The target is a STAS domain protein from a mine drainage metagenome.

Target sequence: MDYEIIVDQDSVGTLRCQGRLTLPASGGFATVSDQMKATGCRTWIVDLSGVDFIDSAGMWTLLMMRDVVMQMNGRLTLSGAAGQVAKALRLTRFDDLIGVEP

Starting nanobody, numbered sequentially along the chain: QVQLQESGGGLVQPGGSLRLSCAASGSLSRINITGWYRQTPGNQRELVATILNTGITFYADSLKGRFTISRENAENTVYLQMNSLKPEDTAIYYCKYTAFPRDRPSVDYWGQGTQVTVSS

The predicted pose of the binder on its target:
């Protein structure tokens, strides 16, 4: 998984993801977690607009990001999902655990 | 609490097949991921395959389509069908269940392990 972290002036973190959310693309989660914590942000958006495929390993990664943000007493939402990714999120009812925005 | 009951391991000749089962019981979460891992002596547990509660799957590249993970929702049971077994598949196979509760971080549960031995 290719990604970048963007912090805005309201201390909102955005994790912008690109490509396929599968293993080994998600194998660097410890690094992502450390980078998120280092920003000090408690409000996070995971931008999935650049993601064209997700499997169970990718969905696990999104759920682990939720865990990290929860441990910081923060909030994480997903945005920009389309196609197969949007369908996968809907079928699992990720909105029960993680906010999903259009 | 989640309890896992693994079964289906054993001794098999090269080229043979086995089907592992992992039955989950207790306080199950609606969103969960179940996976099979394997471990040889002196090594870390290696991911084999995972399946989400909806049936979406992932397989480690090293298995090259010889193994199939599936689930039976009515019985909360996840299966690993292992075909064309090779001596290098010999390991202890562990089921892991990751629960995602609504109000707290995820929790991992591990089975006791089941031995798979492929005679050389």
């Amino acid at each position: 998984m290719d990604y970048e972290i963007i912090v805005d002036q309201d201390s909102v973190g955005t994790l912008r993801c690109q490509g396929r959310l599968t293993l080994p693309a998600s194998g660097g989660f410890a690094t992502v977690s450390d980078q998120m914590k280092a920003t000090g942000c408690r409000t996070w958006i995971v931008d999935l607009s650049g993601v064209d495929f997700i499997d169970s390993a990718g969905m696990w990664t999104l759920l682990m990001m939720r865990d990290v943000v929860m441990q910081m007493n923060g909030r994480l939402t997903l945005s920009g999902a389309a196609g197969q990714v949007a369908k996968a999120l809907r079928l699992t009812r990720f909105d029960d655990l993680i906010g999903v925005e259009p | 609490q989640v309890q896992l009951q693994e079964s289906g391991g054993g001794l098999v000749q090269p080229g043979g097949s086995l089907r592992l089962s992992c039955a989950a019981s207790g306080s199950l979460s609606r969103i969960n991921i179940t996976g099979w891992y394997r471990q040889t002596p002196g090594n870390q547990r290696e991911l084999v395959a995972t399946i989400l509660n909806t049936g979406i799957t992932f397989y480690a590249d090293s298995l090259k389509g010889r193994f199939t993970i599936s689930r039976e929702n009515a019985e909360n049971t996840v299966y690993l069908q292992m075909n064309s077994l090779k001596p290098e598949d010999t390991a202890i196979y562990y089921c892991k269940y990751t629960a995602f509760p609504r109000d707290r971080p995820s929790v991992d549960y591990w089975g006791q392990g089941t031995q798979v031995t492929v005679s050389s």

All structures and binding outcomes here are computed predictions, with no experimental affinity measurements behind them.

## Thr50Ser

Is Thr50Ser, in the binder's CDR2 loop, likely to make it stickier toward the target? Yes, likely stickier, and this variant becomes the working design. Serine keeps threonine's hydrogen bonds to target Ser56, while binder Arg30 gains one to the backbone of target Thr92. Removing a methyl group may let the binder settle more comfortably, though the local contacts show no difference.

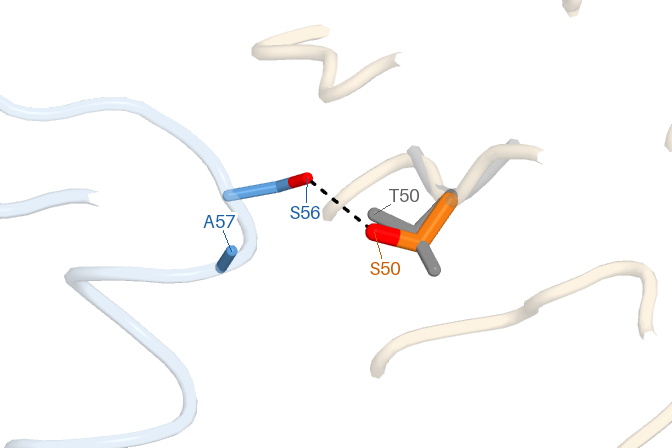
Thr50Ser beside target Ser56 and Ala57, with the old side chain gray, the new one orange and target residues blue. Only one of the repeated predictions is pictured each time, with dashes for its possible hydrogen bonds; some don't hold up in repeat predictions, and the text doesn't count them.

## Phe100Asp

Can Phe100Asp, in CDR3, be regarded as beneficial for engaging the target? No, it is predicted to be highly detrimental. Phenylalanine rests against target Leu63 and Met64, whereas the variant has no reliable pose. Aspartate probably gives up that hydrophobic packing and brings a charge to a surface that cannot compensate for its lost water.

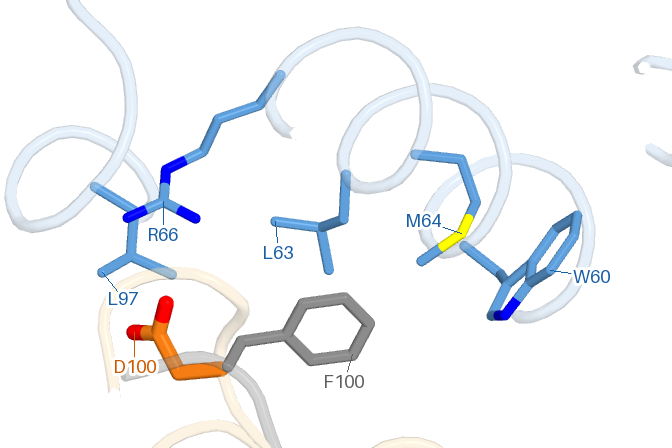
Phe100Asp, overlaid on the earlier pose, near target Trp60, Leu63 and Met64.

## Leu52His

Will the target be bound less tightly after Leu52His in CDR2? Yes, much less tightly, according to the prediction. Leucine nestles against target Met59 and Thr92, and with histidine the binder's placement becomes uncertain. A flat, polar ring seems a poor substitute for an aliphatic side chain here.

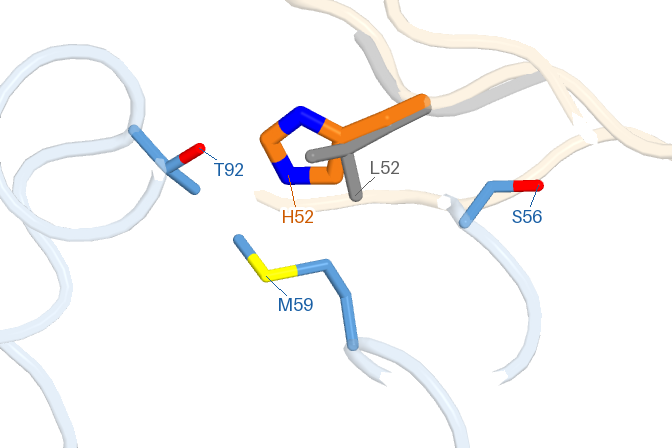
Leu52His, overlaid on the earlier pose, near target Ser56, Met59 and Thr92.

## Ser106Gln

Does Ser106Gln, in CDR3, improve binding? No, it makes predicted binding far worse. Ser106 hydrogen-bonds to target Asp67 through both its backbone and its side chain, and no convincing complex emerges with glutamine. Glutamine can also donate hydrogen bonds, but it may be too long to preserve this close arrangement.

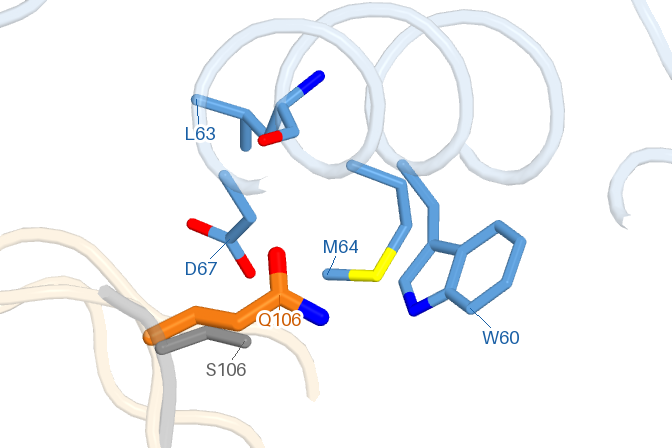
Ser106Gln, overlaid on the earlier pose, near target Leu63, Met64 and Asp67.

## Arg30Ile

Is binding worse or better with Arg30Ile in CDR1? Worse, in the model. Arginine forms a salt bridge with target Asp96, hydrogen-bonds to the backbone of Thr92 and lies against Arg93. Isoleucine makes no lasting contact with the target, presumably because it lacks both the reach and the positive charge.

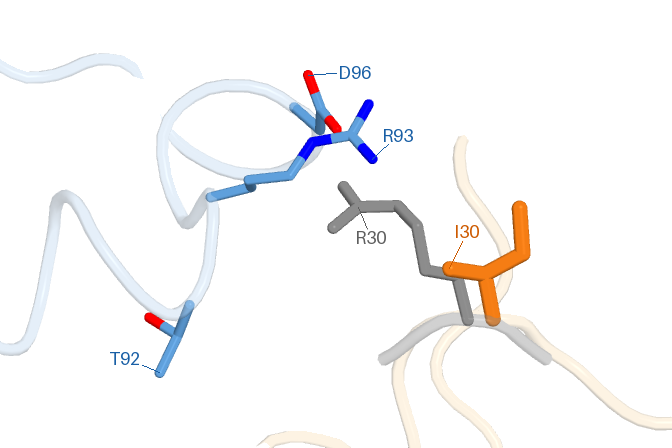
Arg30Ile near target Thr92, Arg93 and Asp96.

## Ser106Asp

If only mutations that improve binding are worth keeping, does Ser106Asp qualify? It doesn't; predicted binding falls steeply. Serine's hydrogen bonds to target Asp67 give way to a complex with no well-defined arrangement. The likely trouble is that a hydrogen-bond donor is replaced by a negative charge, facing another negative charge.

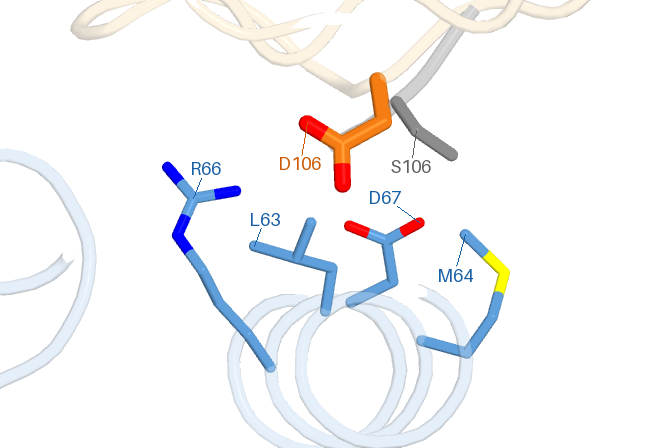
Ser106Asp, overlaid on the earlier pose, near target Arg66 and Asp67.

## Ile56Ser

Is Ile56Ser, in CDR2, likely to make the binder stickier? No, likely less sticky. The binder's isoleucine fits against target Asp55, Ser56 and Ala88, while the serine variant cannot be placed with confidence. A small, polar side chain probably leaves too much of that surface uncovered.

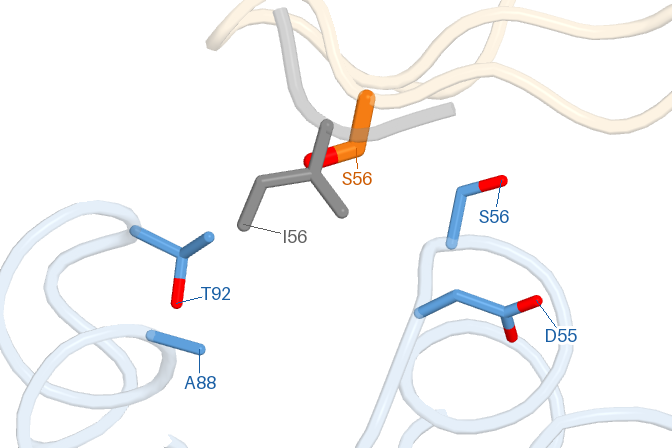
Binder mutation Ile56Ser near target Asp55, Ser56 and Ala88.

## Phe58Thr

Can Phe58Thr, in CDR2, be considered beneficial? No, it is predicted to be about inconsequential, so Phe58 stays. Both residues touch target Leu23, Asp55 and Ala57 and make a backbone hydrogen bond to target Ser56. Threonine adds hydrogen bonds to Asp55, Ser56 and the backbone of Ser56 and Ala57. These may only repay the cost of taking its hydroxyl out of water and losing the ring.

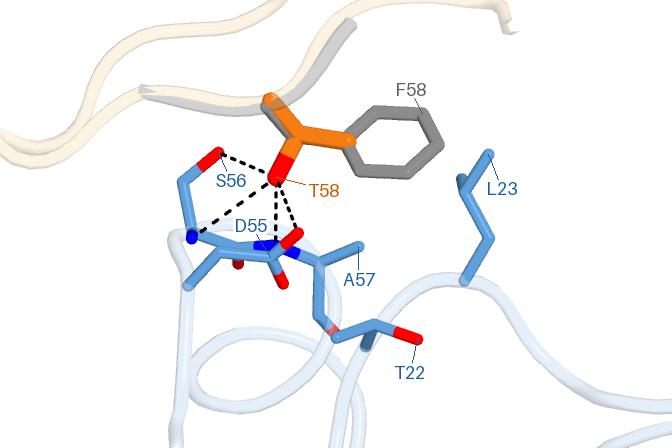
Phe58Thr beside target Leu23, Asp55, Ser56 and Ala57.

## Ile56Thr

Will the target be held less tightly after Ile56Thr? Yes, a looser hold is expected. Threonine still meets target Asp55 and Ser56 but no longer reaches Ala88. Binder Pro105 picks up target Met70, yet Arg30 loses its hydrogen bond to target Thr92, Ser50 its backbone bond to target Ser56, and Phe58 its packing against target Asp55. Isoleucine's branching is apparently not enough without its nonpolar bulk.

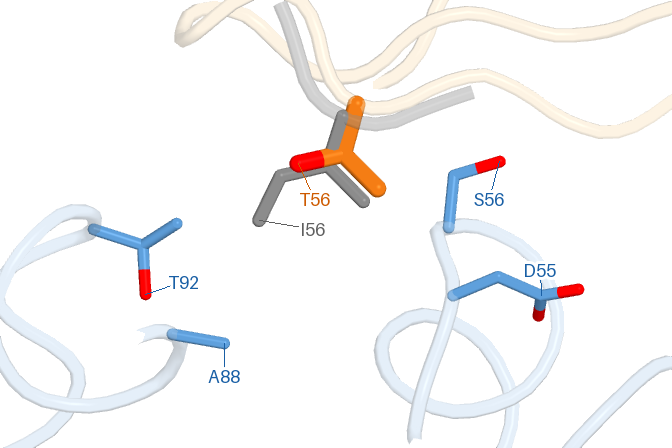
Binder mutation Ile56Thr near target Asp55, Ser56 and Ala88.

## Ser106Arg

Does Ser106Arg improve binding to the target? No, computed binding is much worse. Arginine could in principle pair with target Asp67, but serine's hydrogen bonds are replaced by no dependable pose at all. With glutamine and aspartate also faring badly, small size seems to matter more here than a complementary charge.

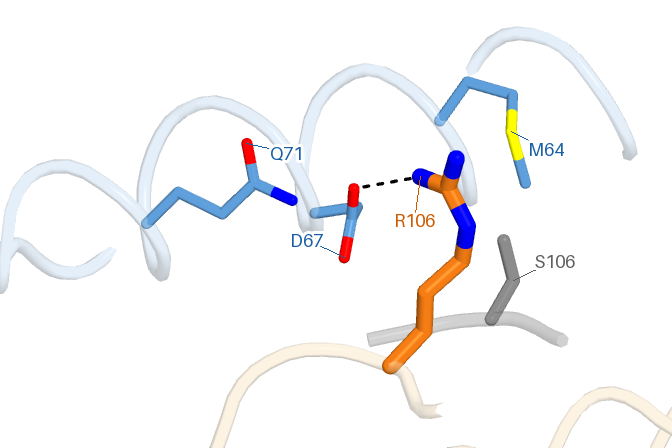
Ser106Arg near target Met64, Asp67 and Gln71.

## Ile56Tyr

Is binding worse or better with Ile56Tyr? Far worse, by prediction. Isoleucine's packing against target Asp55, Ser56 and Ala88 has no trustworthy counterpart in this variant. Tyrosine is probably too large and rigid, which, alongside serine and threonine, suggests a site suited to a medium-sized aliphatic residue.

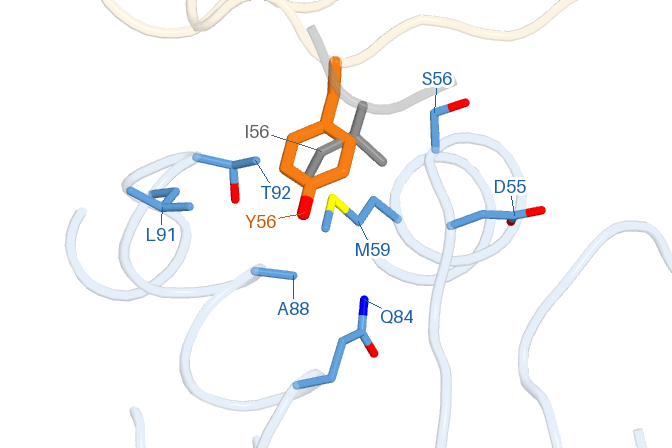
Binder mutation Ile56Tyr among target Asp55, Ser56, Met59, Ala88 and Thr92.

## Ile51Ser

On a budget that covers only improvements, does Ile51Ser in CDR2 qualify? It doesn't; modelled binding drops sharply. Ile51 only grazes target Ser56, so lost contact hardly explains why the variant finds no settled position. In nanobodies this residue usually points into the fold, and serine may weaken the support beneath CDR2.

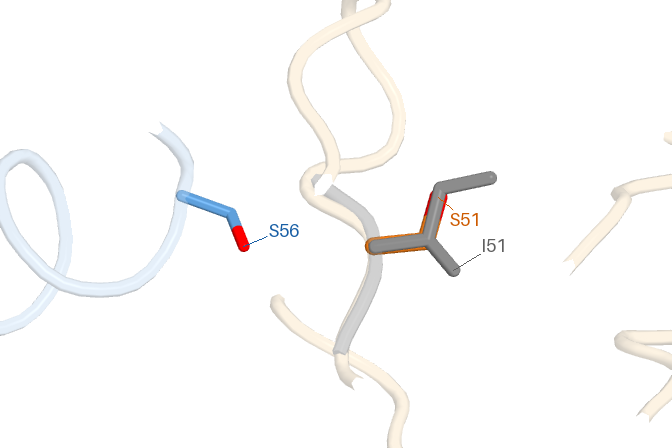
Ile51Ser, overlaid on the earlier pose, near target Ser56.

## Phe58Ser

Is Phe58Ser likely to make the binder stickier? Yes, likely stickier, and it joins Thr50Ser in the working design. Serine gives up the ring's contact with target Leu23, keeps the backbone hydrogen bond to target Ser56, and both touches and hydrogen-bonds to Asp55. Threonine also bonds to Asp55 without a predicted gain, so serine's smaller size may matter too.

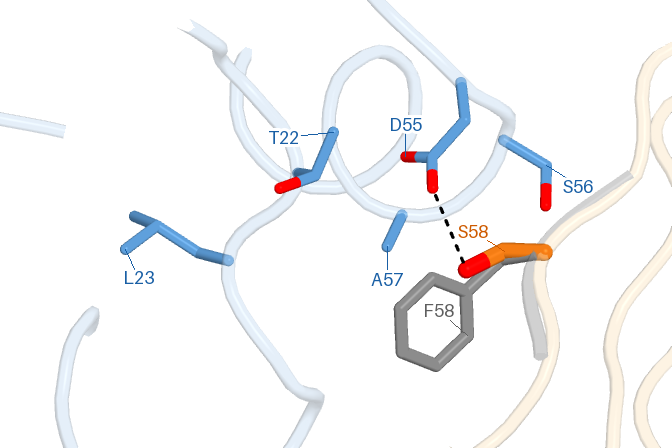
Phe58Ser beside target Leu23, Asp55, Ser56 and Ala57.

## Leu52Ile

Can Leu52Ile be regarded as beneficial for engaging the target? Yes, it is predicted to be beneficial, and it is carried forward. Isoleucine lies against target Met59 and Thr92 just as leucine does. Around it, binder Thr54 gains a hydrogen bond to target Thr92, binder Ile56 reaches target Met59, and binder Arg30 no longer sits close to the like charge of target Arg93. Moving the branch point seems to improve how the neighbors fit.

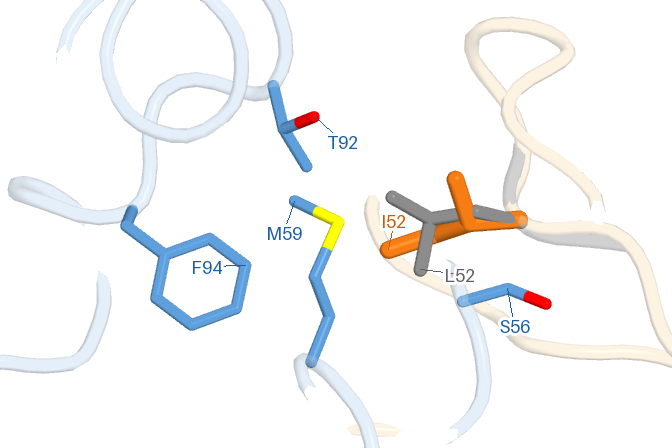
Leu52Ile near target Met59, Thr92 and Phe94.

## Ser58Phe

Will the target be bound less tightly after the reversion Ser58Phe? Yes, the model has it less tightly bound, so Ser58 stays. The ring regains target Leu23 but loses the hydrogen bond to Asp55, and binder Arg30 again comes near the positive charge of target Arg93. Serine is thus favored over phenylalanine with either leucine or isoleucine at binder position 52.

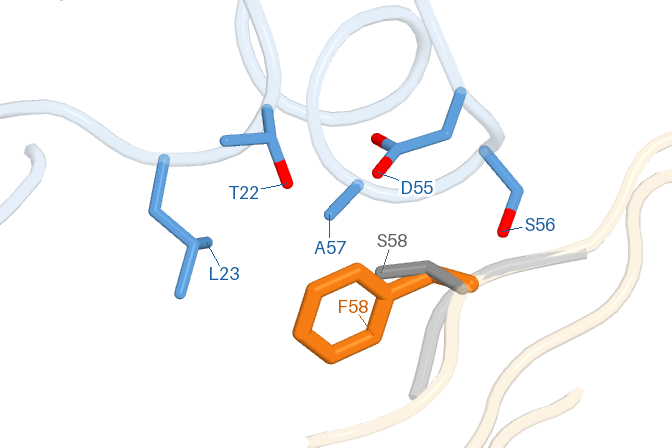
Ser58Phe beside target Leu23, Asp55, Ser56 and Ala57.

## Arg102Lys

Does Arg102Lys, in CDR3, improve binding? No, it is predicted to be roughly neutral, and arginine is retained. Arg102 hydrogen-bonds through its backbone to target Arg66, and it also leans on target Asp96 and bonds to that residue's backbone. Lysine only brushes Arg66, Asp96 and Leu97. The contacts don't explain why this costs so little, though the shared positive charge may be enough.

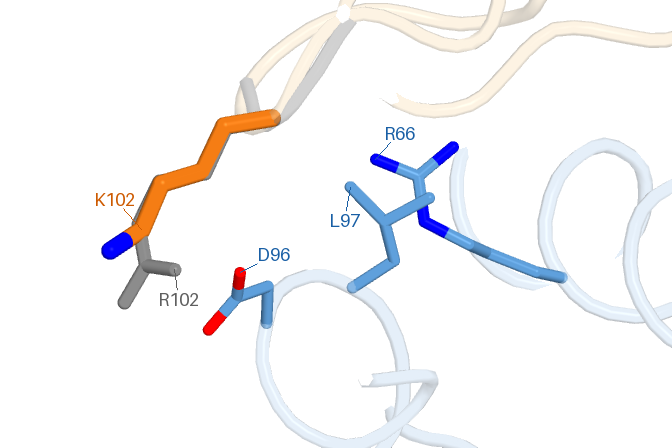
Arg102Lys near target Arg66, Asp96 and Leu97.

## Ile52Arg

Is binding worse or better with Ile52Arg? Much worse, as computed. Isoleucine sits against target Met59 and Thr92, whereas the arginine variant yields no credible binding arrangement. A long, charged side chain is probably hard to accommodate in this compact, largely nonpolar spot.

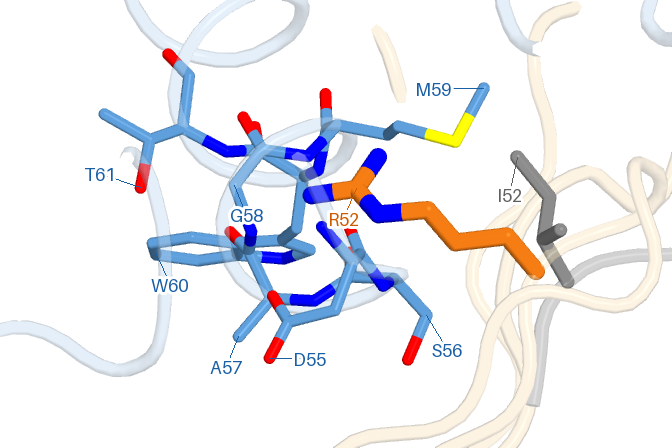
Ile52Arg, overlaid on the earlier pose, near target Ser56, Met59 and Trp60.

## Ile52Tyr

If a mutation must improve binding to earn its place, does Ile52Tyr qualify? It doesn't; expected binding goes far down. The model cannot dock this variant reliably, leaving isoleucine's contacts with target Met59 and Thr92 without a clear replacement. Tyrosine has plenty of nonpolar surface, but like histidine its ring probably has the wrong shape for the space.

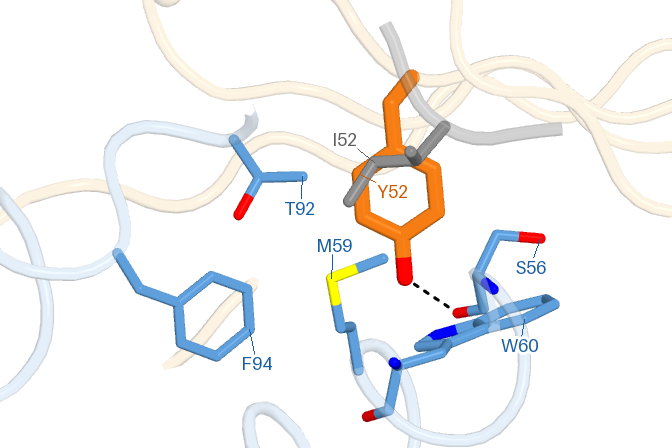
Ile52Tyr near target Met59, Trp60, Thr92 and Phe94.

## What the predictions favor

The best design overall combines Thr50Ser, Leu52Ile and Phe58Ser. It has a confidently modelled interface and is predicted to bind far better than the starting nanobody.

Its sequence: QVQLQESGGGLVQPGGSLRLSCAASGSLSRINITGWYRQTPGNQRELVASIINTGITSYADSLKGRFTISRENAENTVYLQMNSLKPEDTAIYYCKYTAFPRDRPSVDYWGQGTQVTVSS

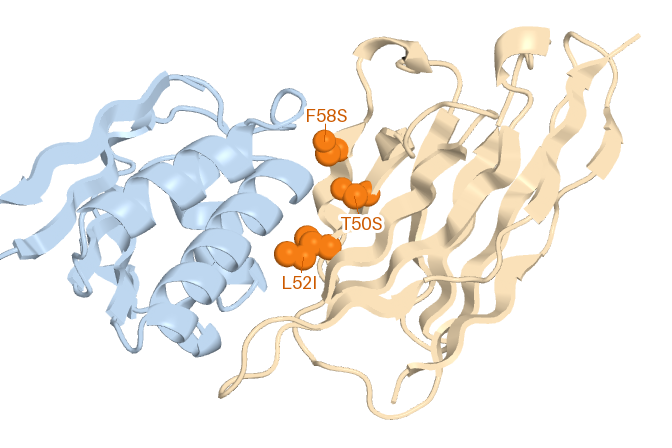
The whole final complex, with the target pale blue, the binder pale orange and the side chains that differ from the start as orange spheres.

Around target Asp55, Ser56 and Ala57, the predictions favor small hydroxyl side chains, with serine preferred to threonine at binder positions 50 and 58. Beside them, target Met59, Ala88 and Thr92 call for medium-sized aliphatic residues, and isoleucine is the best of those tried at binder positions 52 and 56. Ile51 is worth keeping too, probably to support the loop.

Along the target's central contact helix, the modelled interface rests on binder Phe100 covering Leu63 and Met64, and on a small Ser106 hydrogen-bonding to Asp67. Binder Ile33 against target Trp60, and CDR3 backbone bonds to target Arg66, also persist from start to finish, though their importance is not tested directly. Near target Asp96, arginine is favored at binder position 30, while position 102 accepts arginine or lysine.

The predictions argue against rings or a charge at binder position 52, smaller polar residues or a bulky ring at 56, an acid at 100, and larger side chains at 106, even one whose charge complements the target. This target appears to reward a close fit in size and shape more than extra bulk or extra hydrogen bonds.